# Notebook: nanobody variants against a Microviridae nonstructural protein

The target was a nonstructural protein from an unclassified member of the Microviridae, a family of small bacteriophages with single-stranded DNA genomes. The chain studied may be only one domain of it.

Target sequence: MKKSIVVVKDTAARVFGTPFIVQAVAQAVRSLRDEVNSKEATSDLARHPDDFELYEIGSFDEDTGVITPAPEPIIVCRAKDLREAL

The site combined several surfaces. One helix offered Q27, A28, R30, S31, L32, D34 and E35, and another offered L45. Strand residues V6, F20 and V22 added a nonpolar area, while S38, E40 and A41 lay in loops. The site therefore had greasy ground beside a markedly acidic edge.

The binder was a nanobody, numbered sequentially along the chain shown rather than by an antibody scheme.

Starting nanobody: QVQLVESGGGLVQAGGSLRLSCAASGRTDSLYAMGWFRQAPGKERESVAAIELLLGFTHYADSVKGRFTISRDNSKNTVYLQMNSLKPEDTAVYYCAAGIDKFSLDEEEYDYWGQGTQVTVSS

In silico complex, binder last:
């Protein structure tokens, strides 16, 4: 089974954060949506969603142990687009 | 389907530190969030901290911000609560909780609960 390797980019700092392995990219989108819309959140992502983007950077095959990088990072979504209306 | 076991509670003097652990077993691959809650005698249970298990976001109750840190061990399905600068008002039974659907400090969003571990902070 192939899993996705995802990472959040801080575009203001021009750096990528820690990569994570997820079963599907949609799970990472859900995680970002929850954080952006949380009243409890104090992260830079939640406070400044305009500055953060989610990327898929490759895949991991659980059957072979092989990592396949994407030729370049593939944008999945921008955190600002995940904000829910009032 | 998921069992949670807390450990690390005990008696400590004010200003001291304790580290709580919560080990999850069973069908843990579906867990989305884990959290710590506490209940002092005669009071309602309140949230302490929560961690989201996919991307590692954390939330804290205002009363513990800057003093408590929630973290996890990726390889062991274990979540920790590091409690520093403890006060007598932190005395409570501390419960670990886990959920499959939402990441929040709201205890109603958590599906599985541990039996609790006692933390006592003497003045």
């Amino acid at each position: 089974m192939k899993k996705s390797i995802v990472v959040v980019k801080d575009t203001a700092a021009r750096v990528f954060g820690t990569p994570f392995i997820v079963q599907a990219v949609a799970q990472a989108v859900r995680s970002l949506r929850d954080e952006v819309n949380s009243k409890e959140a104090t992260s830079d992502l939640a406070r400044h969603p305009d500055d953060f983007e989610l990327y898929e950077i490759g895949s991991f095959d659980e059957d072979t142990g092989v990592i396949t990088p994407a030729p370049e990072p593939i944008i999945v979504c921008r955190a600002k687009d995940l904000r829910e209306a009032l | 389907q998921v069992q949670l076991v807390e450990s690390g509670g005990g008696l400590v003097q004010a200003g001291g530190s304790l580290r709580l652990s919560c080990a999850a077993s069973g069908r843990t691959d579906s867990l989305y969030a884990m959290g710590w809650f506490r209940q002092a005698p005669g009071k309602e249970r309140e949230s302490v901290a929560a961690i989201e298990l996919l991307l590692g976001f954390t939330h804290y109750a205002d009363s513990v911000k800057g003093r408590f840190t929630i973290s996890r061990d990726n390889s062991k399905n274990t979540v920790y609560l590091q409690m520093n600068s403890l006060k007598p008002e932190d005395t409570a039974v501390y419960y670990c909780a886990a959920g499959i659907d939402k990441f929040s400090l709201d205890e109603e969003e958590y599906d599985y609960w541990g039996q609790g571990t006692q933390v006592t902070v003497s003045s």

In the starting model, CDR2 did much of the work. Binder L55 lay against target F20, A28 and S31; F57 covered L32, E35 and L45; L54 touched Q27 and S31. E52 hydrogen-bonded to S31, and H59 to E35. From CDR1, Y32 met R30 and D34. In CDR3, D101 formed a salt bridge with R30, and L105 rested on E40.

Structures and outcomes alike were computed, not measured, so every statement about binding here is a prediction. Each variant was compared with the incumbent, the best design so far, and replaced it only if predicted to bind better.

## F to L at position 57, S to T at position 104

This variant changed CDR2 and CDR3 together, and its predicted affinity was lower than the incumbent's. F57 had covered target L32, E35 and L45, while S104 had only grazed E40. The model gave no reliable placement for either replacement. Leucine is nonpolar but smaller than phenylalanine and not aromatic, so it may have covered this patch less well. The starting design stayed the incumbent.

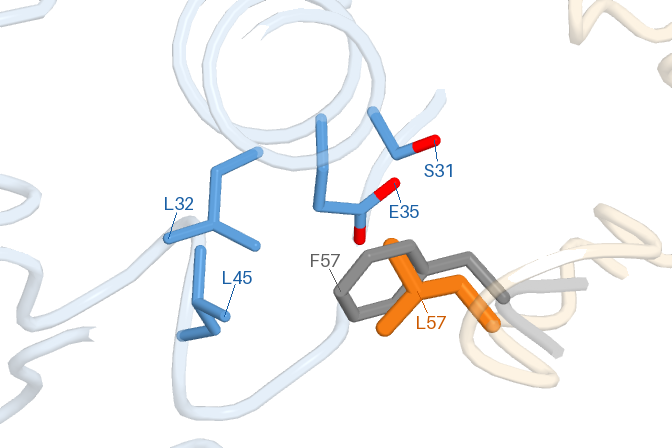
Close-up of F to L at position 57, with the old side chain gray, the new one orange and target residues S31, L32, E35 and L45 blue. Throughout, dashed lines are the polar contacts of just the one model drawn; only those that persist from model to model count as bonds in the text.

## I to T at position 100, F to D at position 103

Both edits fell in CDR3, and predicted affinity was about unchanged. I100 had made a backbone hydrogen bond to target R30; T100 kept only a marginal contact there. D103 replaced a slight aromatic contact with E35 and brought a negative charge near D34 and E35, where repulsion would be expected. H59 lost its contact with A41, while L54 gained one with V22. These contacts do not show why the result was level. The incumbent stayed in place.

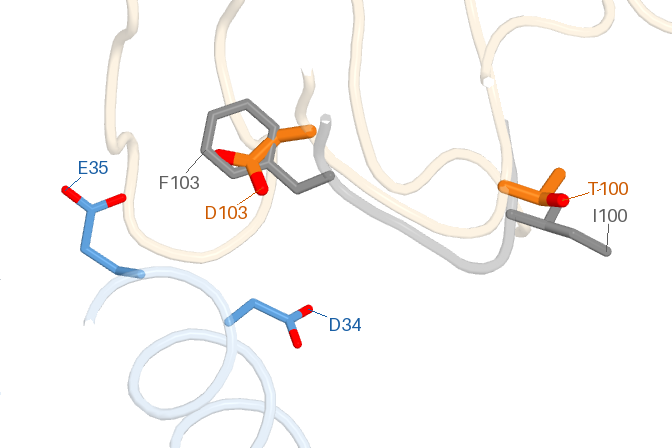
Close-up of I to T at position 100 and F to D at position 103, with target residues D34 and E35.

## D to F at position 101, L to Y at position 105

This CDR3 pair came out behind in the prediction. D101 had held target R30 through a salt bridge and a backbone hydrogen bond, and L105 had rested on E40. Neither new aromatic side chain could be placed with confidence. Phenylalanine has no charge to pair with R30, which may have contributed, though the two edits cannot be separated. The starting design was kept.

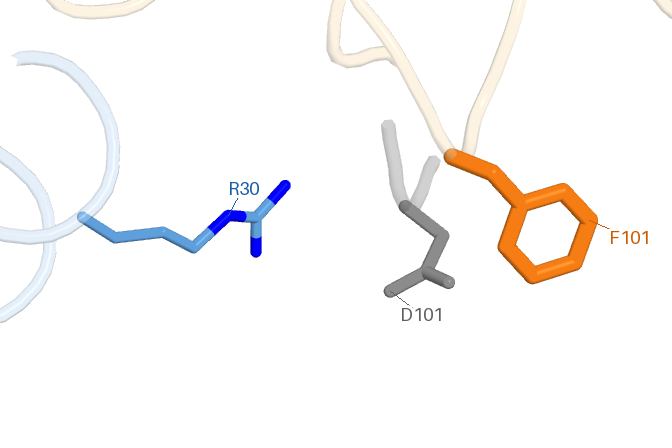
Close-up of D to F at position 101, with target residue R30.

## F to N at position 57, F to E at position 103

Here two aromatic residues gave way to polar ones, and predicted affinity decreased sharply. F57 had lain over target L32, E35 and L45, and F103 had brushed E35. The variant had no dependable pose, so its new contacts could not be read. Polar asparagine is probably a poor match for L32 and L45, and glutamate adds negative charge near an acidic edge. The incumbent did not change.

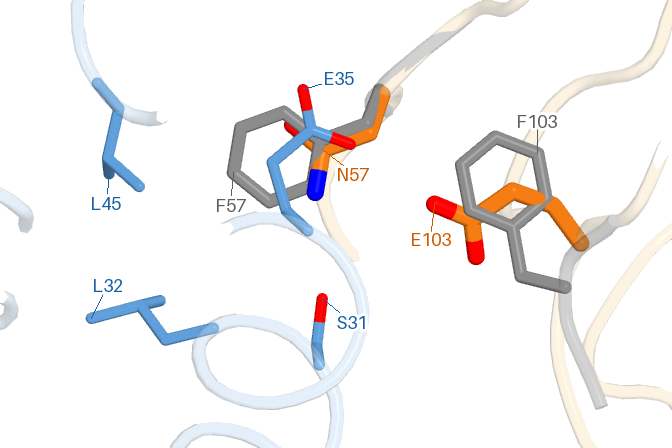
Close-up of F to N at position 57 and F to E at position 103, laid onto the earlier design's pose, with target residues S31, L32, E35 and L45.

## Y to D at position 32, L to W at position 55

With one edit in CDR1 and one in CDR2, this variant was predicted to bind worse. Y32 had packed against target R30 and D34 and hydrogen-bonded to D34, while L55 had lain against F20, A28 and S31. The positions of D32 and W55 were both uncertain. Tryptophan is much bulkier than leucine and may have been too large for that spot. The same incumbent went forward.

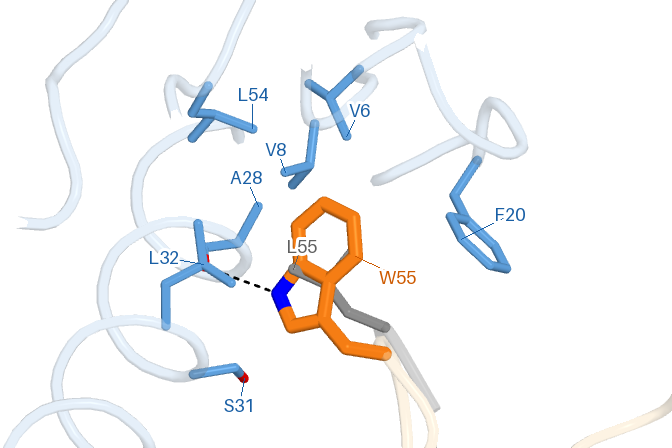
Close-up of L to W at position 55, with target residues V6, V8, F20, A28, S31, L32 and L54.

## E to A at position 52, L to I at position 55

Predicted affinity was lower for this CDR2 pair. E52 had hydrogen-bonded to target S31, and L55 had packed against F20, A28 and S31. The model offered no firm position for either new residue. Alanine's side chain cannot hydrogen-bond, so losing the link to S31 is a plausible part of the cost. How much the gentler change at 55 mattered remained unknown, and the starting design was retained.

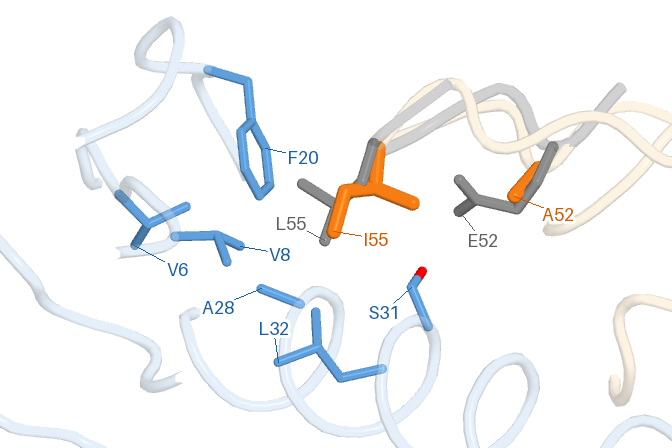
Close-up of E to A at position 52 and L to I at position 55, with target residues V6, V8, F20, A28, S31 and L32.

## E to F at position 52, F to K at position 57

This variant put an aromatic residue at 52 and a charged one at 57, and it fell far behind in the prediction. The incumbent's E52 had hydrogen-bonded to target S31, and its F57 had covered L32, E35 and L45. No trustworthy arrangement emerged for the replacements. Lysine might have found a partner in E35, but its charge suits neither L32 nor L45, a likely disadvantage. The incumbent stood.

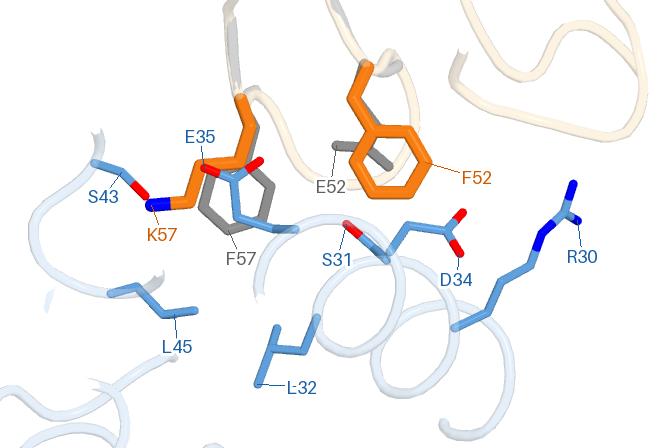
Close-up of E to F at position 52 and F to K at position 57, laid onto the earlier design's pose, with target residues R30, S31, L32, D34, E35, S43 and L45.

## F to L at position 57, L to F at position 105

The leucine edit at 57 returned with a new partner, and the variant was predicted to bind worse. F57 had packed on target L32, E35 and L45, and L105 on E40. Again, neither new side chain had a well-defined place. The smaller side chain at 57 may have covered the patch poorly, while an aromatic ring at 105 offers nothing to match E40's charge. The starting design remained the one to beat.

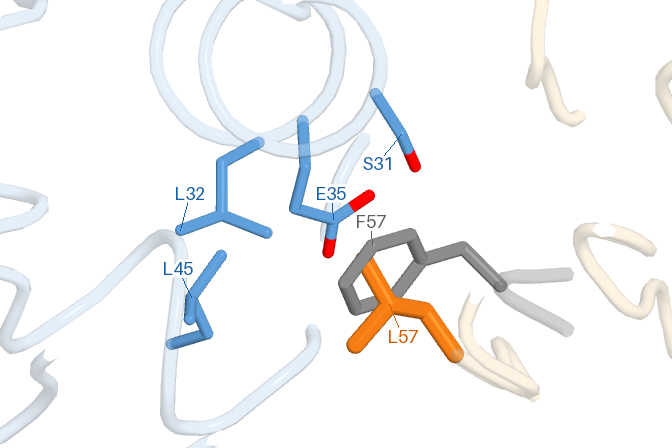
Close-up of F to L at position 57, with target residues S31, L32, E35 and L45.

## E to R at position 52, F to I at position 103

Reversing the charge at 52 while trimming 103 left predicted affinity roughly level. R52 exchanged the hydrogen bond to target S31 for packing on S31, D34 and E35 and salt bridges with both acids. I103 moved its faint contact from E35 to E40. Elsewhere, Y32 and L54 gained packing, but D101 lost its backbone hydrogen bond to R30. Arginine's charge suits the acidic edge; the losses may have offset that benefit. The incumbent was unchanged.

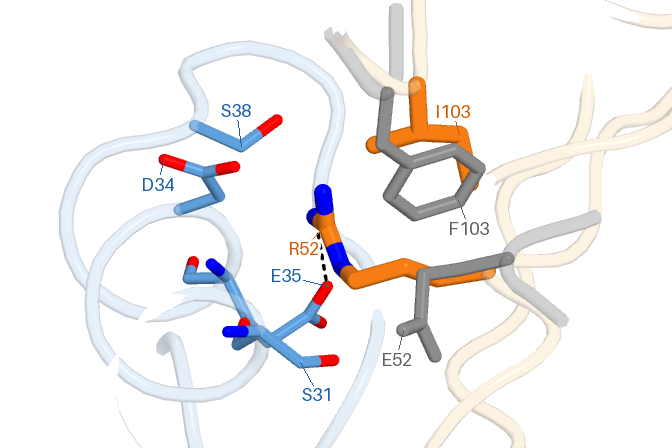
Close-up of E to R at position 52 and F to I at position 103, with target residues S31, D34, E35 and S38.

## Y to N at position 32, L to F at position 55

This CDR1 and CDR2 pair matched the incumbent in the prediction without passing it. N32 gave up the hydrogen bond to target D34 and only skimmed Q27 and R30. F55 kept the contacts with F20, A28 and S31 and reached V8 and L32 as well. F57 lost L45, and D101 lost its backbone hydrogen bond to R30. The wider nonpolar contact at 55 may have balanced the losses. The starting design was carried on.

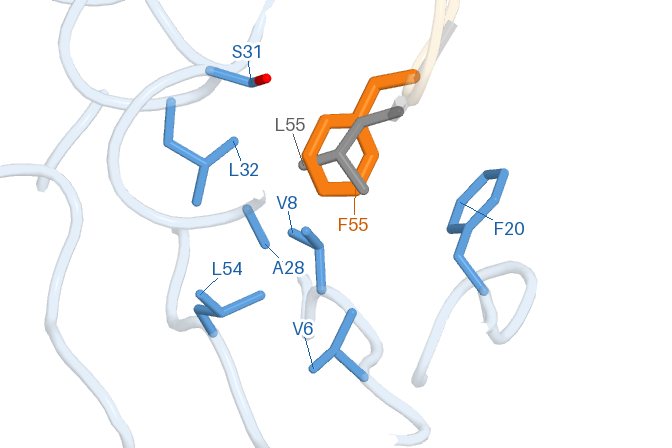
Close-up of L to F at position 55, with target residues V6, V8, F20, A28, S31, L32 and L54.

## L to D at position 55

This variant carried a single edit, and predicted affinity decreased by a large margin. L55 had packed against target F20, A28 and S31, but the model found no credible position for D55. A negative charge is a poor exchange for a nonpolar side chain beside F20 and A28, the likeliest reason for the drop. With no second edit, the result belonged to position 55 alone. The incumbent held.

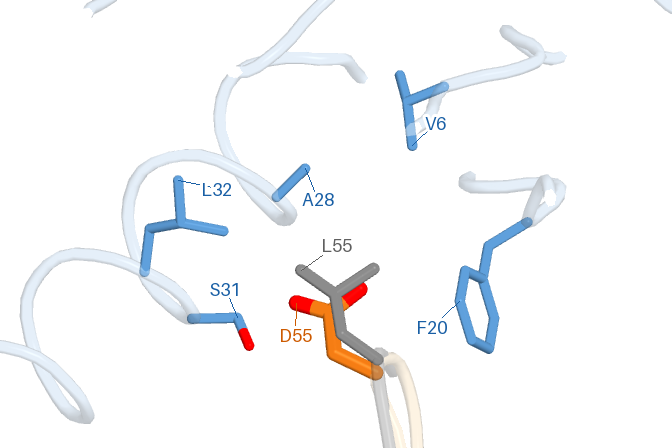
Close-up of L to D at position 55, laid onto the earlier design's pose, with target residues V6, F20, A28, S31 and L32.

## H to R at position 59, I to S at position 100

Edited in CDR2 and CDR3, this variant came out ahead in the prediction and became the new incumbent. H59 had hydrogen-bonded to target E35 and packed on E40 and A41. R59 formed salt bridges with E35 and E40, hydrogen-bonded to S38 and still packed on E40. Its positive charge suits those acids, a plausible source of the gain. S100 lost I100's backbone hydrogen bond to R30, and D101's salt bridge also disappeared. The pair went forward together, with no way to divide the credit.

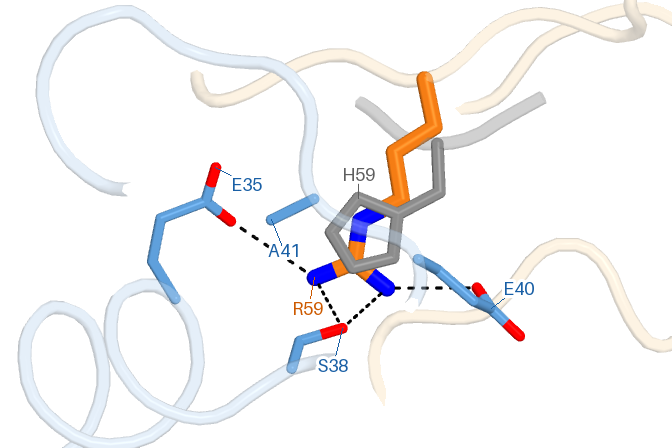
Close-up of H to R at position 59, with target residues E35, S38, E40 and A41.

## Y to G at position 32, S to G at position 104

Two side chains were cut back to glycine, and predicted affinity was lower than that of the new incumbent. Y32 had packed on target R30 and hydrogen-bonded to D34; G32 held no lasting contact. G104 likewise lost a slight touch on E40. The backbone hydrogen bonds from D101 to R30 and from L105 to E40 vanished too. Glycine has no side chain to replace tyrosine's contacts, which probably hurt. The incumbent with R59 and S100 stayed.

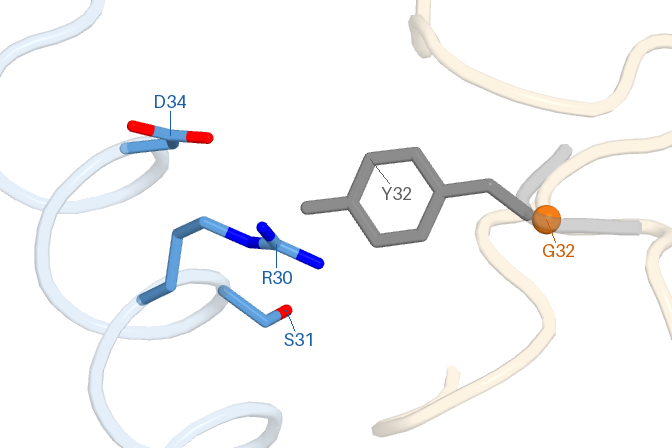
Close-up of Y to G at position 32, with target residues R30, S31 and D34.

## G to D at position 56, R to Q at position 59

These neighbouring CDR2 edits left predicted affinity much as it was. D56 packed on target F20, which G56 had barely reached. Q59 kept packing on E40 but gave up the salt bridges with E35 and E40 and the hydrogen bond to S38. Glutamine is uncharged and cannot form salt bridges, yet no clear penalty appeared. Whether D56 compensated could not be told from the pair. The incumbent kept its place.

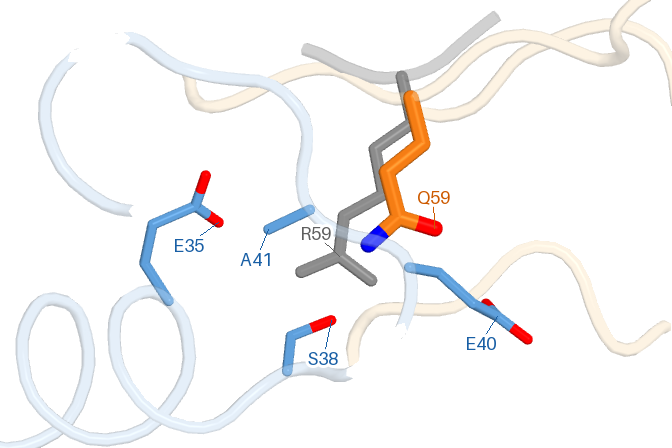
Close-up of R to Q at position 59, with target residues E35, S38, E40 and A41.

## D to F at position 29, R to H at position 59

This variant restored histidine at 59 alongside a CDR1 edit, and it was predicted to bind worse. Position 29 had no steady target contact before or after. H59 recovered a hydrogen bond to target E35 and packing on E40 and A41, but lost R59's salt bridges with E35 and E40 and its hydrogen bond to S38. The weaker charge pairing may have mattered, although F29 could also have had an indirect effect. R59 stayed in the incumbent.

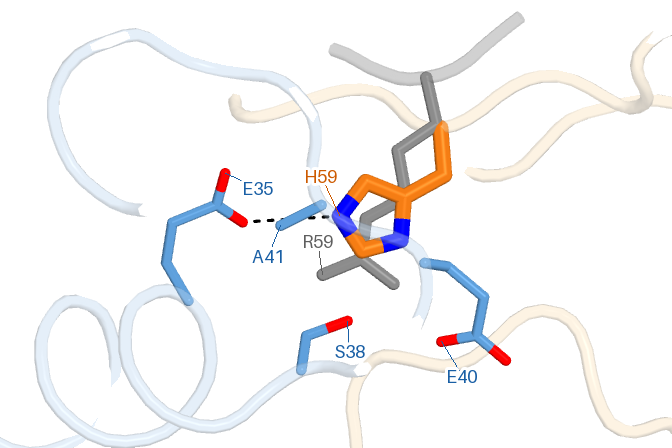
Close-up of R to H at position 59, with target residues E35, S38, E40 and A41.

## F to L at position 57, F to Y at position 103

Leucine was tried at 57 once more, now beside tyrosine at 103, and predicted affinity was far lower. F57 had covered target L32, E35 and L45; F103 had made only a light contact with E35. Neither L57 nor Y103 settled into a dependable position. The loss of aromatic bulk at 57 again offers a reasonable explanation, but Y103's share is unknown. Nothing was carried forward.

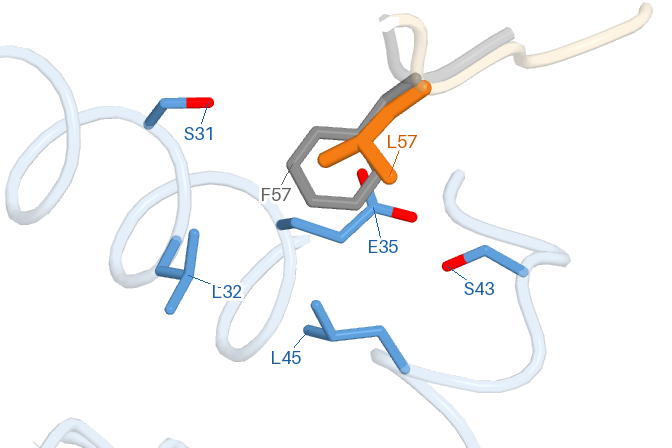
Close-up of F to L at position 57, with target residues S31, L32, E35, S43 and L45.

## F to L at position 103, L to S at position 105

Two CDR3 edits gave a large increase in predicted affinity, and the variant became the incumbent. L103 still made only light contact, now with target E35 and E40. S105 kept L105's backbone hydrogen bond to E40 and added another hydrogen bond to the same residue. R59 lost its salt bridge with E40 but kept the one with E35. Serine's polar side chain suits acidic E40 better than leucine's, which may explain part of the gain. The two edits were never separated.

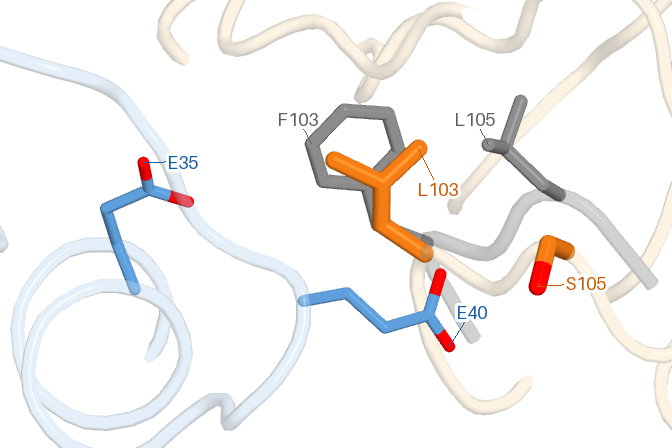
Close-up of F to L at position 103 and L to S at position 105, with target residues E35 and E40.

## L to I at position 54

Made alone in CDR2, this edit was predicted to bind better and entered the incumbent. I54 packed on target Q27 and S31, just as L54 had. The only listed change elsewhere was L55's loss of contact with L32. Isoleucine is as nonpolar as leucine but differently branched; the contacts themselves do not explain the gain. Because nothing else was edited, the predicted improvement belonged to this substitution.

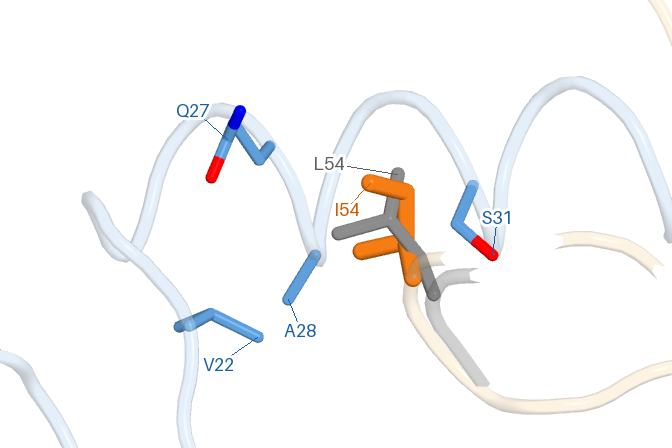
Close-up of L to I at position 54, with target residues V22, Q27, A28 and S31.

## L to F at position 55, R to H at position 59

This CDR2 pair fell far behind the incumbent in the prediction. F55 spread over target V6, V8, F20, A28, S31, L32 and L54, well beyond L55's reach. H59, however, lost R59's salt bridge with E35 and hydrogen bond to S38, keeping only contacts with E40. I54 also lost Q27, and S104 lost a hydrogen bond to E40. Weaker charge pairing at 59 may have contributed, and the added nonpolar contact evidently did not make up the difference. The incumbent was retained.

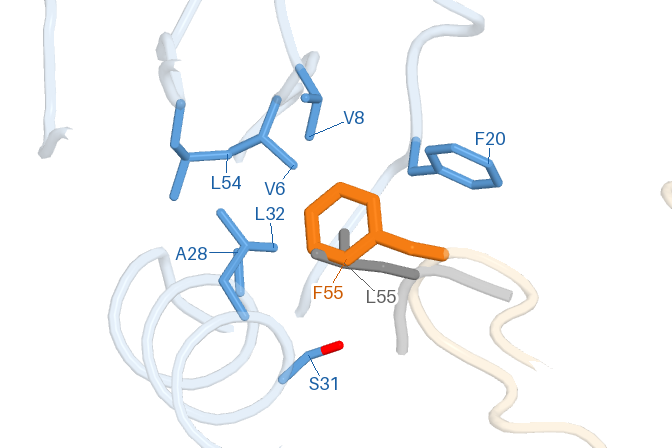
Close-up of L to F at position 55, with target residues V6, V8, F20, A28, S31, L32 and L54.

## The final design

The best design overall was the variant that introduced I54. It also carried R59, S100, L103 and S105, and its predicted affinity was far higher than that of the starting nanobody. Its interface was modelled with confidence.

Final nanobody: QVQLVESGGGLVQAGGSLRLSCAASGRTDSLYAMGWFRQAPGKERESVAAIELILGFTRYADSVKGRFTISRDNSKNTVYLQMNSLKPEDTAVYYCAAGSDKLSSDEEEYDYWGQGTQVTVSS

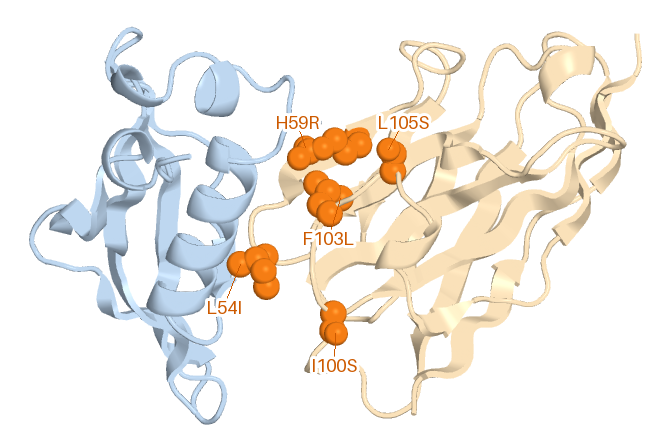
The whole final complex, with the target pale blue, the binder pale orange and the side chains that differ from the start shown as orange spheres.

## What this target wants from a binder

The predictions favor a nonpolar CDR2 core with polar and charged contacts around it. At position 55, leucine suited target F20 and A28. Aspartate alone was strongly disfavored, while phenylalanine gave mixed results in pairs, so wider contact was no guarantee of a gain. At 54, isoleucine was preferred to leucine, for reasons the contacts did not reveal.

Position 57 favored phenylalanine over L32, E35 and L45. Every variant with leucine, asparagine or lysine there came out behind, though always with a second edit. Position 59 faced the acidic edge near E35 and E40. Arginine looked better there than histidine, but glutamine's level result, obtained beside D56, warns against treating the charge as essential.

At 32, tyrosine is a sensible choice for reaching R30 and D34; its replacements never came out ahead, though none was tested alone. At 52, glutamate's hydrogen bond to S31 seems worth keeping, while arginine was a tolerated alternative in its pair. In CDR3, the strongest combination placed leucine at 103 and serine at 105, near E40, whereas variants with aromatic residues at 105 fared worse. D101 also seems worth keeping for its backbone hydrogen bond to R30, since its salt bridge was absent from the better designs.

The main things to avoid are charge in the nonpolar core, loss of the aromatic residue at 57, and large aromatic side chains at 105. Only the edits to D55 and I54 were tested alone; the other lessons remain tentative.